Scientist: This site on the ATPase component of a Staphylococcus aureus ECF transporter mixes greasy strands and helices with charged side chains and polar loops. A minibinder has to cover the nonpolar surface without stranding the polar groups.

The target is: MNPDIIVVDEPTAGLDPQSKRQVMRLLKSLQTDENKTIILISHDMNEVARYADEVIVMKEGSIVSQTSPKELFKIKKKLADWHIGLPEIVQLQYDFEQKYQTKLKDIALTEEAFVSLYKEWQHEK

The starting binder is: SLYFFVVNKGKDVAEEIAELLARKEDREIMTAVLKAYAQALSRKDGKAFDRADKLTDEFIKRASPSTRQFLLLIREFARKRRRRQ

Backbone model:
């Protein structure tokens, strides 16, 4: 293994929500405090939204996308083609925007981010 | 940077890339130790910490040099977080 690159395979699979958060916090500490590059193999879109710096999508042996989580979740048609679901908070935002026929200034990757965008939308109405 | 591989065709393609970057045994060791400390932290369970320490000591003997470094760092960070509880 390259000492600067750490690969973990589905590290939160089978864990309760609290333990999943602890796994991700430990990995983030390795990235920030020890300057490690961490590659996670995961299918959990909520984790991708909350923690990823970059998302690499592979299809049929090829890299088909390498983007930020925000850019990834904006391409809804391609996500459907790739059989990738939306994180729950992103789906909530899109449902909100459809119901109120509006578009918030940014895409929320966390509940706190959505609340902030919602408050800004309310004050500008 | 923290990278996520999102694979829509199943794990075999992701496994090939992961094998290029790390051997499967080393990845399994890292995942097992990471989960053990994470569960001990989330449950604030001192006996679970002792078990994670013992598991780590066993795996260090089998791990590649780089994986050993990773395991020791995970222990260090887990102990720091435990002290803050």
């Amino acid at each position: 293994m390259n000492p600067d690159i750490i690969v973990v395979d589905e590290p939160t699979a089978g864990l309760d929500p609290q333990s999943k958060r602890q796994v991700m916090r430990l990995l983030k500490s390795l990235q920030t405090d020890e300057n490690k590059t961490i590659i996670l193999i995961s299918h959990d879109m909520n984790e991708v939204a909350r923690y990823a710096d970059e998302v690499i999508v592979m299809k049929e042996g090829s890299i088909v996308s390498q983007t930020s989580p925000k850019e990834l979740f904006k391409i809804k048609k391609k996500l459907a083609d790739w059989h990738i679901g939306l994180p729950e908070i992103v789906q909530l935002q899109y449902d909100f925007e459809q119901k109120y026929q509006t578009k918030l200034k940014d895409i929320a990757l966390t509940e706190e981010a959505f609340v902030s965008l919602y408050k800004e939308w309310q004050h500008e109405k | 940077s923290l990278y996520f591989f999102v694979v829509n065709k199943g794990k075999d393609v992701a496994e090939e890339i992961a094998e290029l970057l790390a051997r499967k045994e080393d990845r399994e060791i890292m995942t097992a130790v990471l989960k053990a400390y994470a569960q001990a932290l989330s449950r604030k369970d001192g006996k679970a910490f002792d078990r994670a320490d013992k598991l780590t000591d066993e795996f260090i003997k089998r791990a590649s040099p780089s994986t050993r470094q990773f395991l020791l760092l995970i222990r260090e960070f887990a102990r720091k977080r435990r002290r803050r509880q």

Colleague: Every structure and outcome here comes from a model's assessment of the interface, and none is measured. Initially, the binder's first strand lies between target strands Ile38 to Ser42 and Asp53 to Met58, while its second and fourth helices meet the target helix running from Gln18 to Glu34.

Scientist: What does Leu2Met do in the binder's strand?

Colleague: It is predicted to be neutral, so the starting design stays. Methionine keeps leucine's packing on target Ile38 and Leu40, and trades Tyr51 for Leu27, Lys28 and Gln31. One nonpolar side chain seems to substitute for another.

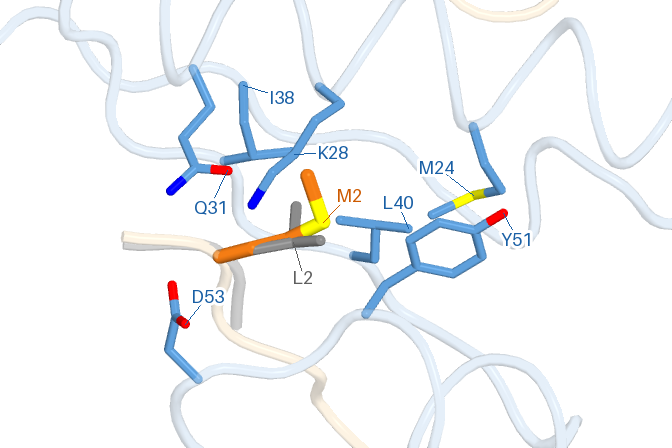
Leu2Met near target Ile38, Leu40 and Tyr51, with the old side chain gray, the new one orange and target residues blue. The close-ups each come from a single predicted structure, whose polar contacts are dashed; some don't hold up in repeat predictions, and the text doesn't count them.

Scientist: And Val7Arg, further along that strand?

Colleague: That is expected to enhance affinity, and it becomes the best design so far. Valine only grazes target His43. Arginine forms a salt bridge with target Asp9 and pairs its backbone with Ser42, plausibly anchoring the strand's end.

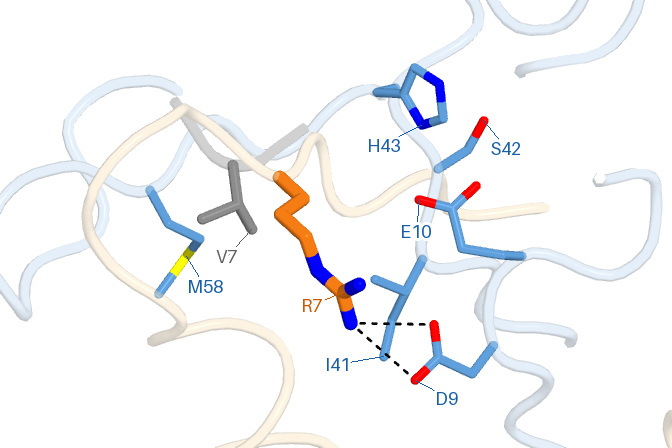
Val7Arg with target Asp9, Ser42 and His43.

Scientist: What about Tyr3Lys, Phe5Tyr, Lys35Glu and Arg81Lys together?

Colleague: This variant is expected to be a weaker binder and is dropped. Lys3 and Lys81 form salt bridges with target Glu54 and Asp33, and Tyr5 keeps phenylalanine's packing. However, position 3 leaves target Ile39, and Glu35 exchanges lysine's contacts with Pro11 and Ala13 for Ser19. Those losses may outweigh the salt bridges, though no replacement is isolated.

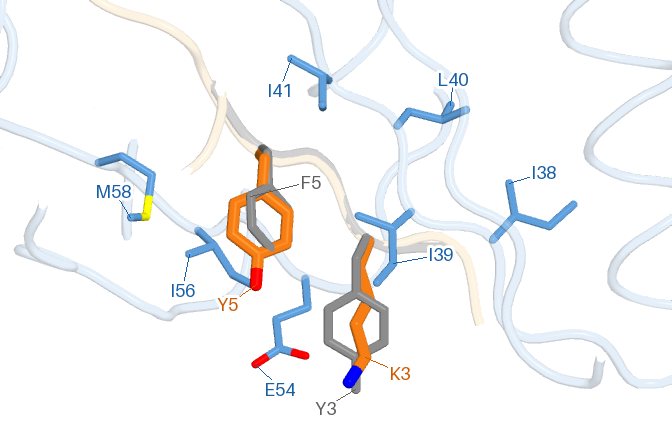
Tyr3Lys and Phe5Tyr with target Ile39, Ile41, Glu54 and Ile56.

Scientist: How do Phe4Tyr, Asn8His, Ala14Leu and Ala38Tyr fare?

Colleague: They are computed to be strongly unfavorable and are discarded. Beforehand, Phe4 sits among target Leu40, Val48 and Tyr51, Asn8 bonds to Met58's backbone, Ala14 touches Ile41, and Ala38 meets Gln22 and Val23. Each replacement adds bulk, so crowding is possible, but the model cannot place this variant reliably enough to tell.

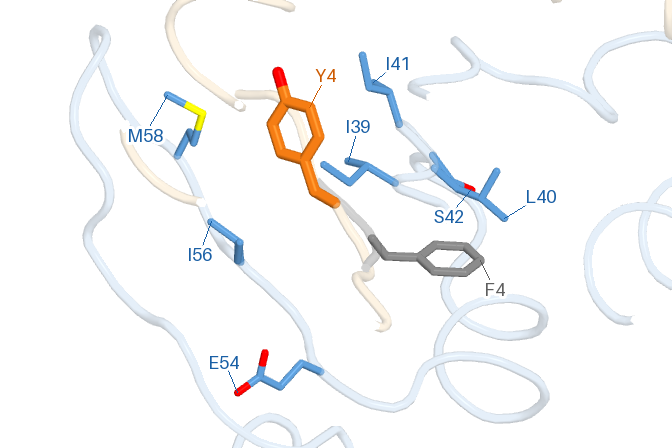
Phe4Tyr with target Leu40, Ser42, Glu54 and Ile56.

Scientist: What happens with Asn8Gly alone, in the loop after the strand?

Colleague: It is predicted to diminish binding, so asparagine stays. The hydrogen bond to target Met58's backbone disappears, and glycine finds no lasting partner. Its flexibility might also loosen the loop.

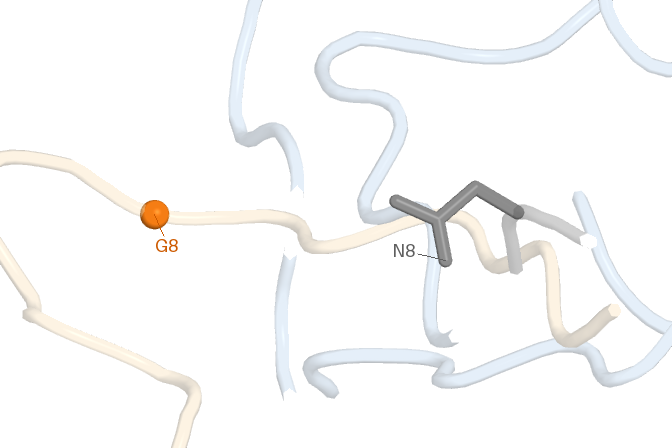
Asn8Gly, with the old binder laid onto the new pose and no target residue close enough to draw.

Scientist: And Arg7Leu?

Colleague: The replacement is predicted to be deleterious, and arginine is kept. The salt bridge to target Asp9 goes and the pose shifts, putting leucine against Gln31, Ile38, Leu40 and Tyr51. That new packing apparently does not compensate for the old arrangement.

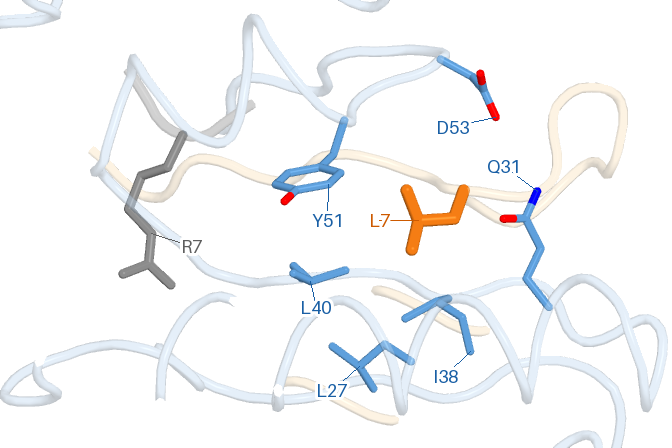
Arg7Leu near target Gln31, Ile38, Leu40 and Tyr51, with the old binder laid onto the new pose.

Scientist: How does Phe4Leu compare?

Colleague: It is expected to reduce affinity and is set aside. Leucine still touches target Leu40, Val48 and Ala52, but loses the ring's reach to Met24, Ser42, Glu47 and Tyr51. Binder Arg7 also loses its salt bridge. The smaller side chain probably underfills this hollow.

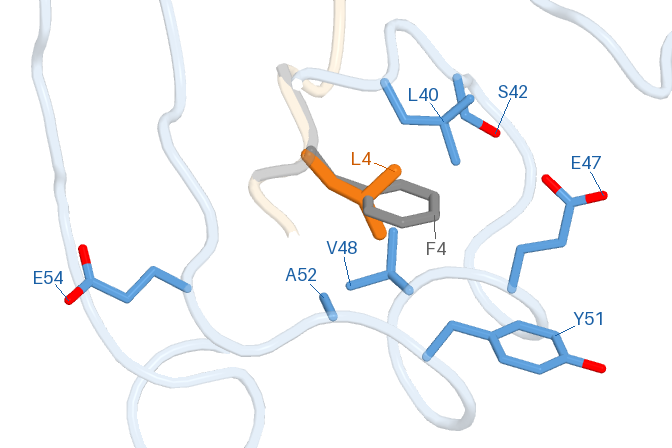
Phe4Leu with target Leu40, Glu47, Val48 and Tyr51.

Scientist: What about Arg81Gln, on the fourth helix?

Colleague: Predicted binding is about the same, and the variant is not adopted. Arginine hydrogen-bonds to target Gln22 but lies against the similarly charged Arg25. Glutamine bonds to Arg25 instead, so relief from repulsion may just offset the lost Gln22 bond.

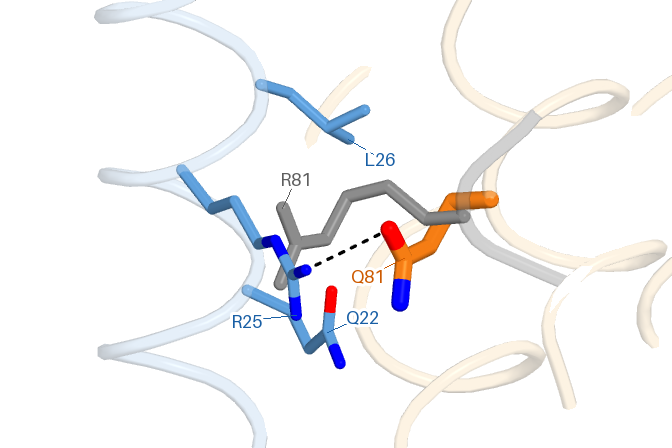
Arg81Gln with target Gln22, Arg25 and Leu26.

Scientist: And Phe5Ala, back in the strand?

Colleague: That is computed to be unfavorable, so phenylalanine remains. Its ring covers target Ile39, Ile41 and Ile56, whereas alanine merely brushes the surface. The backbone bonds to target Leu40 and Ser42 vanish too, suggesting that side-chain packing helps hold the strand in place.

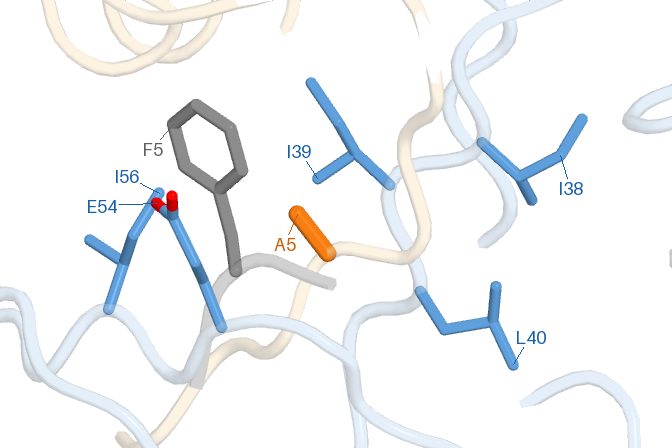
Phe5Ala near target Ile39, Leu40 and Ile56, with the old binder laid onto the new pose.

Scientist: What comes of Lys35Arg with Phe77Glu?

Colleague: The pair is predicted to boost binding and joins Arg7 in the best design so far. Arg35 keeps lysine's packing on target Pro11 and Leu15 and its bond to Ala13's backbone, then adds one to Pro11's backbone. Arginine's branched tip suits neighboring carbonyls. Glu77 gives up phenylalanine's packing on target Leu30 and Glu34 but bonds to Ser29, despite the negative Asp33 nearby. Either replacement could be responsible.

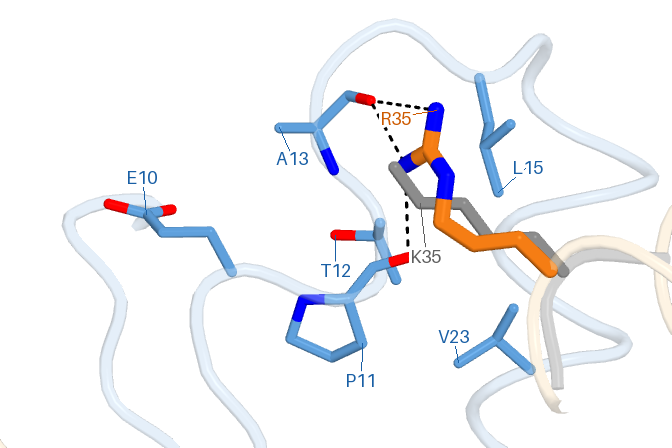
Lys35Arg with target Pro11, Ala13 and Leu15.

Scientist: And Leu2Glu?

Colleague: It is predicted to be beneficial and is carried forward. Leucine's packing on target Ile38 and Tyr51 and its backbone bonds to Asp53 and Glu54 disappear, while glutamate only skims His43 and Ile56. Those contacts don't explain the gain. The strand seems to resettle, and elsewhere binder Arg27 gains a salt bridge with target Asp9.

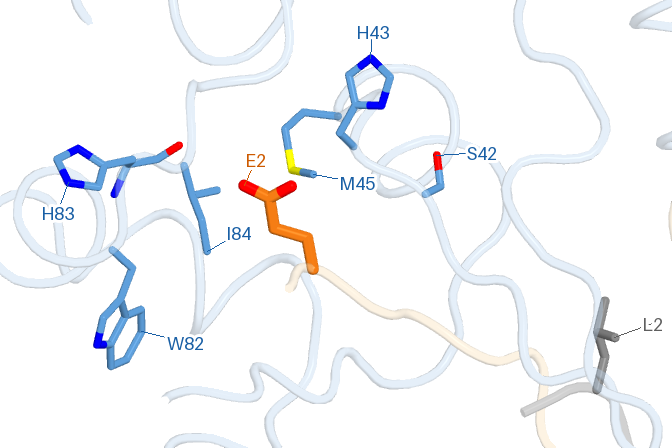
Leu2Glu near target His43, Met45 and Ile84, with the old binder laid onto the new pose.

Scientist: What of Phe4His, Arg7Lys, Ser42Tyr and Arg81Phe?

Colleague: Together they are expected to reduce affinity, and none is kept. Positions 4 and 7, loosely engaged beforehand, now meet target Met45 and Ile84, and Ile38's backbone, respectively. Phe81 extends its packing from target Arg25 to Leu26 and Ser29. But binder Tyr42 loses serine's hydrogen bond to target Ser19, one possible cost among changes that cannot be separated.

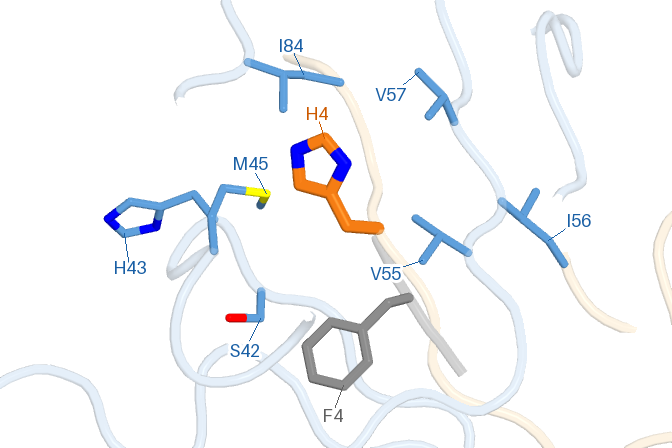
Phe4His near target His43, Met45 and Ile84, with the old binder laid onto the new pose.

Scientist: How does Asn8Gly behave in this background?

Colleague: Here it is predicted to be neutral, and asparagine stays. Asn8 now contacts target Lys36 rather than Met58, and glycine replaces that with a backbone bond to Asp53. Earlier, glycine had no substitute partner, which may explain the different outcomes.

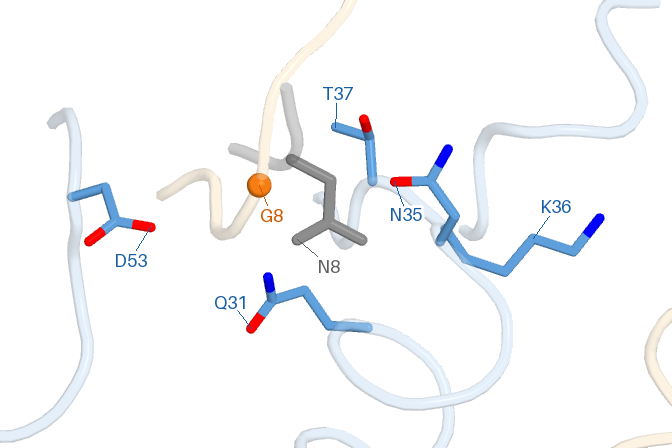
Asn8Gly with target Lys36, Thr37 and Asp53.

Scientist: What about Gln69Leu, Phe70His, Ile74Leu and Arg81Gln, all on the fourth helix?

Colleague: This variant is expected to be a stronger binder and becomes the best design so far. His70 packs less widely than phenylalanine but bonds to target Pro3's backbone. Leu74 settles on target Leu26 and Leu30, where isoleucine hardly reaches. Gln81 removes the like charge beside Arg25 and bonds to Gln22 and Ser29, while position 69 stays peripheral. Arg81Gln alone was predicted to be neutral in an earlier background, so the credit stays with the group.

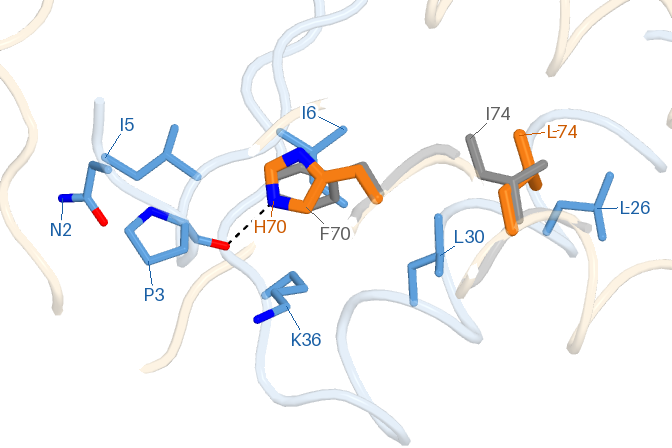
Phe70His and Ile74Leu with target Pro3, Ile6, Leu26 and Leu30.

Scientist: And Arg35Phe, on the second helix?

Colleague: It is predicted to diminish binding sharply, so arginine stays. Phenylalanine still touches target Leu15 but loses the packing on Pro11 and the hydrogen bonds to the Pro11 and Ala13 backbone. This loop probably needs a donor, which the ring cannot supply.

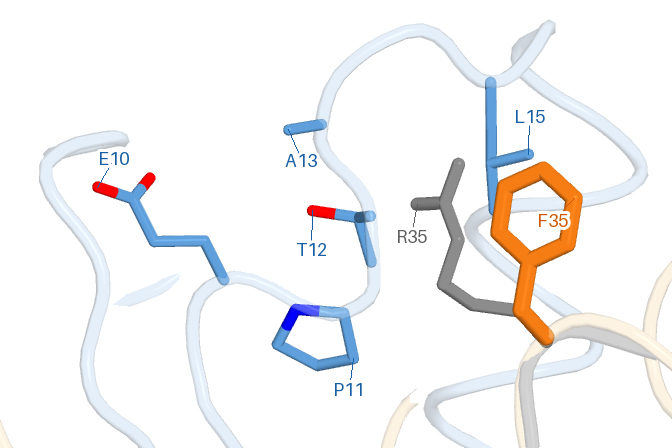
Arg35Phe with target Pro11, Ala13 and Leu15.

Scientist: What do Arg7Tyr, Lys9Arg, Arg27Tyr and Pro65Thr do?

Colleague: Affinity is expected to stay about level, and they are not adopted. Arg7 by now sits at target Gln31 and Ile38, near the positive Lys28. Tyr7 instead packs on Ile39 and Ile56 and bonds to Glu54. Previously unengaged position 9 gains a backbone bond to target Asp53, while Tyr27 exchanges the Asp9 salt bridge for packing on Asp9 and Ile41. Position 65 remains unengaged. Gains and losses may cancel.

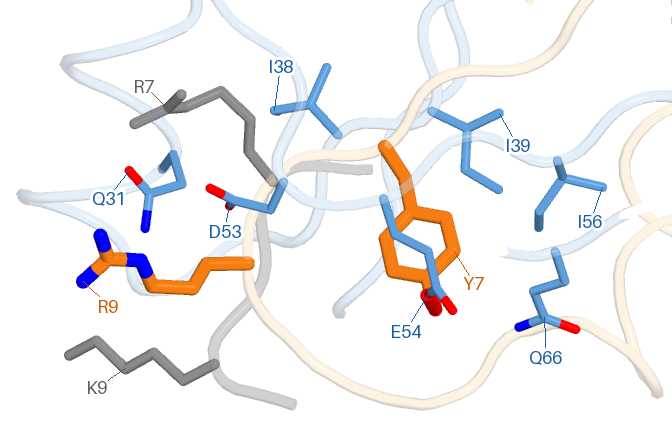
Arg7Tyr and Lys9Arg near target Gln31, Ile39, Asp53 and Glu54, with the old binder laid onto the new pose.

Scientist: And Phe5Met, Leu41Met, Glu77Tyr and Lys80His?

Colleague: The combination is computed to be highly unfavorable and is dropped. Phe5, now nestled among target Leu40, Val48, Tyr51 and Ala52, gives way to a methionine that scarcely makes contact. Met41 keeps leucine's partners, Tyr77 swaps the bond to target Ser29 for one to Glu34, and position 80 loses a faint touch on Asp33. Losing the ring is a plausible cause, consistent with Phe5Ala, but it is not isolated here.

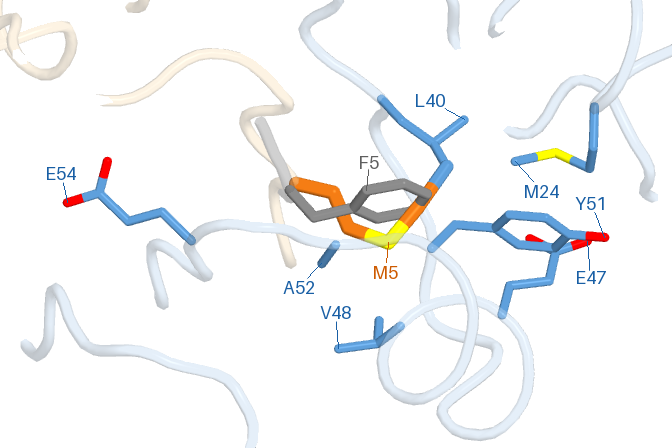
Phe5Met with target Leu40, Val48, Tyr51 and Ala52.

Scientist: What about Tyr3Trp, Val6Thr, Val13Leu and Glu16Asp?

Colleague: They are predicted to be neutral overall and are left out. Trp3 trades tyrosine's packing on target Met45 and Ile84 for Ile41 and Ser42, and bonds to His43. Position 6 moves its backbone pairing from target Glu54 to Ile38, Leu13 keeps valine's contact with Ile39, and the shorter Asp16 loses the bond to Asn2. The exchanges seem to balance.

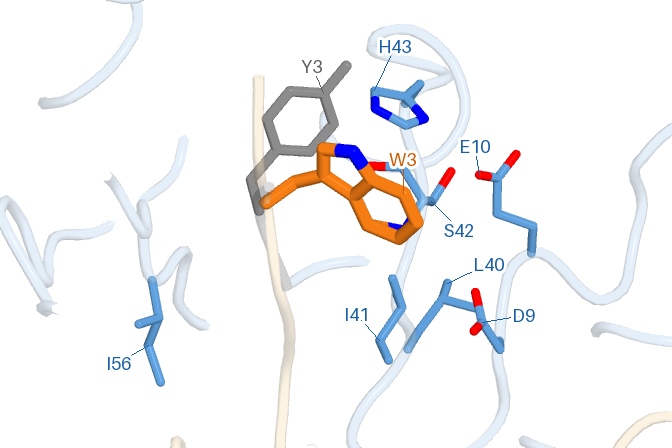
Tyr3Trp with target Ile41, Ser42 and His43.

Scientist: Which design is best overall?

Colleague: The one carrying Leu2Glu, Val7Arg, Lys35Arg, Gln69Leu, Phe70His, Ile74Leu, Phe77Glu and Arg81Gln. It is expected to be a far stronger binder than the starting design, and its modelled interface is confident.

Its sequence is: SEYFFVRNKGKDVAEEIAELLARKEDREIMTAVLRAYAQALSRKDGKAFDRADKLTDEFIKRASPSTRLHLLLLREEARKQRRRQ

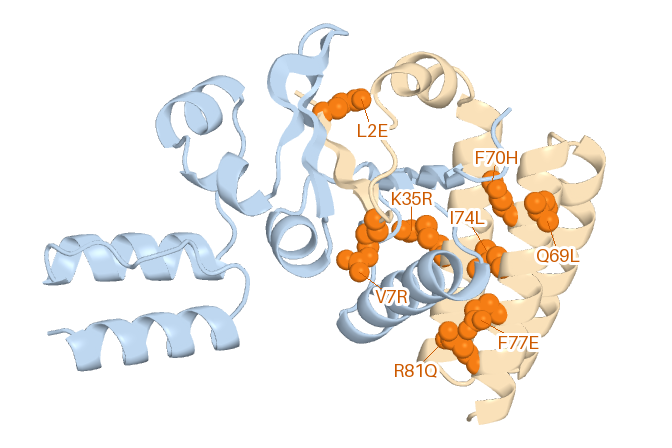
The whole final complex, with the target pale blue, the binder pale orange and side chains that differ from the start as orange spheres.

Scientist: So what does this target want from a binder?

Colleague: The predictions favor a strand that pairs with the target's backbone on both edges and carries large aromatic side chains. Binder Phe4 ends up on target Ile39, Ile41, Ile56 and Met58, and Phe5 on Leu40, Val48 and Tyr51. The strand appears to have reversed direction since the start, so its exact partners deserve caution. Glutamate is preferred over leucine at position 2, for unclear reasons, and arginine over valine or leucine at position 7, at least in the earlier arrangement.

On the helices, they favor a long hydrogen-bond donor at binder position 35, with arginine reaching the backbone of target Pro11 and Ala13. Binder Leu34, Leu41 and Leu74 cover the nonpolar patch around target Leu26. Around it, binder Ser42, His70, Glu77 and Gln81 bond to target Ser19, Pro3, Ser29 and Gln22, though none is shown to help on its own.

The predictions argue against shrinking the rings at positions 4 and 5, putting a purely nonpolar side chain at 35, or enlarging several interface residues at once. Above all, they favor keeping nonpolar packing intact while giving the target's exposed backbone hydrogen-bond partners.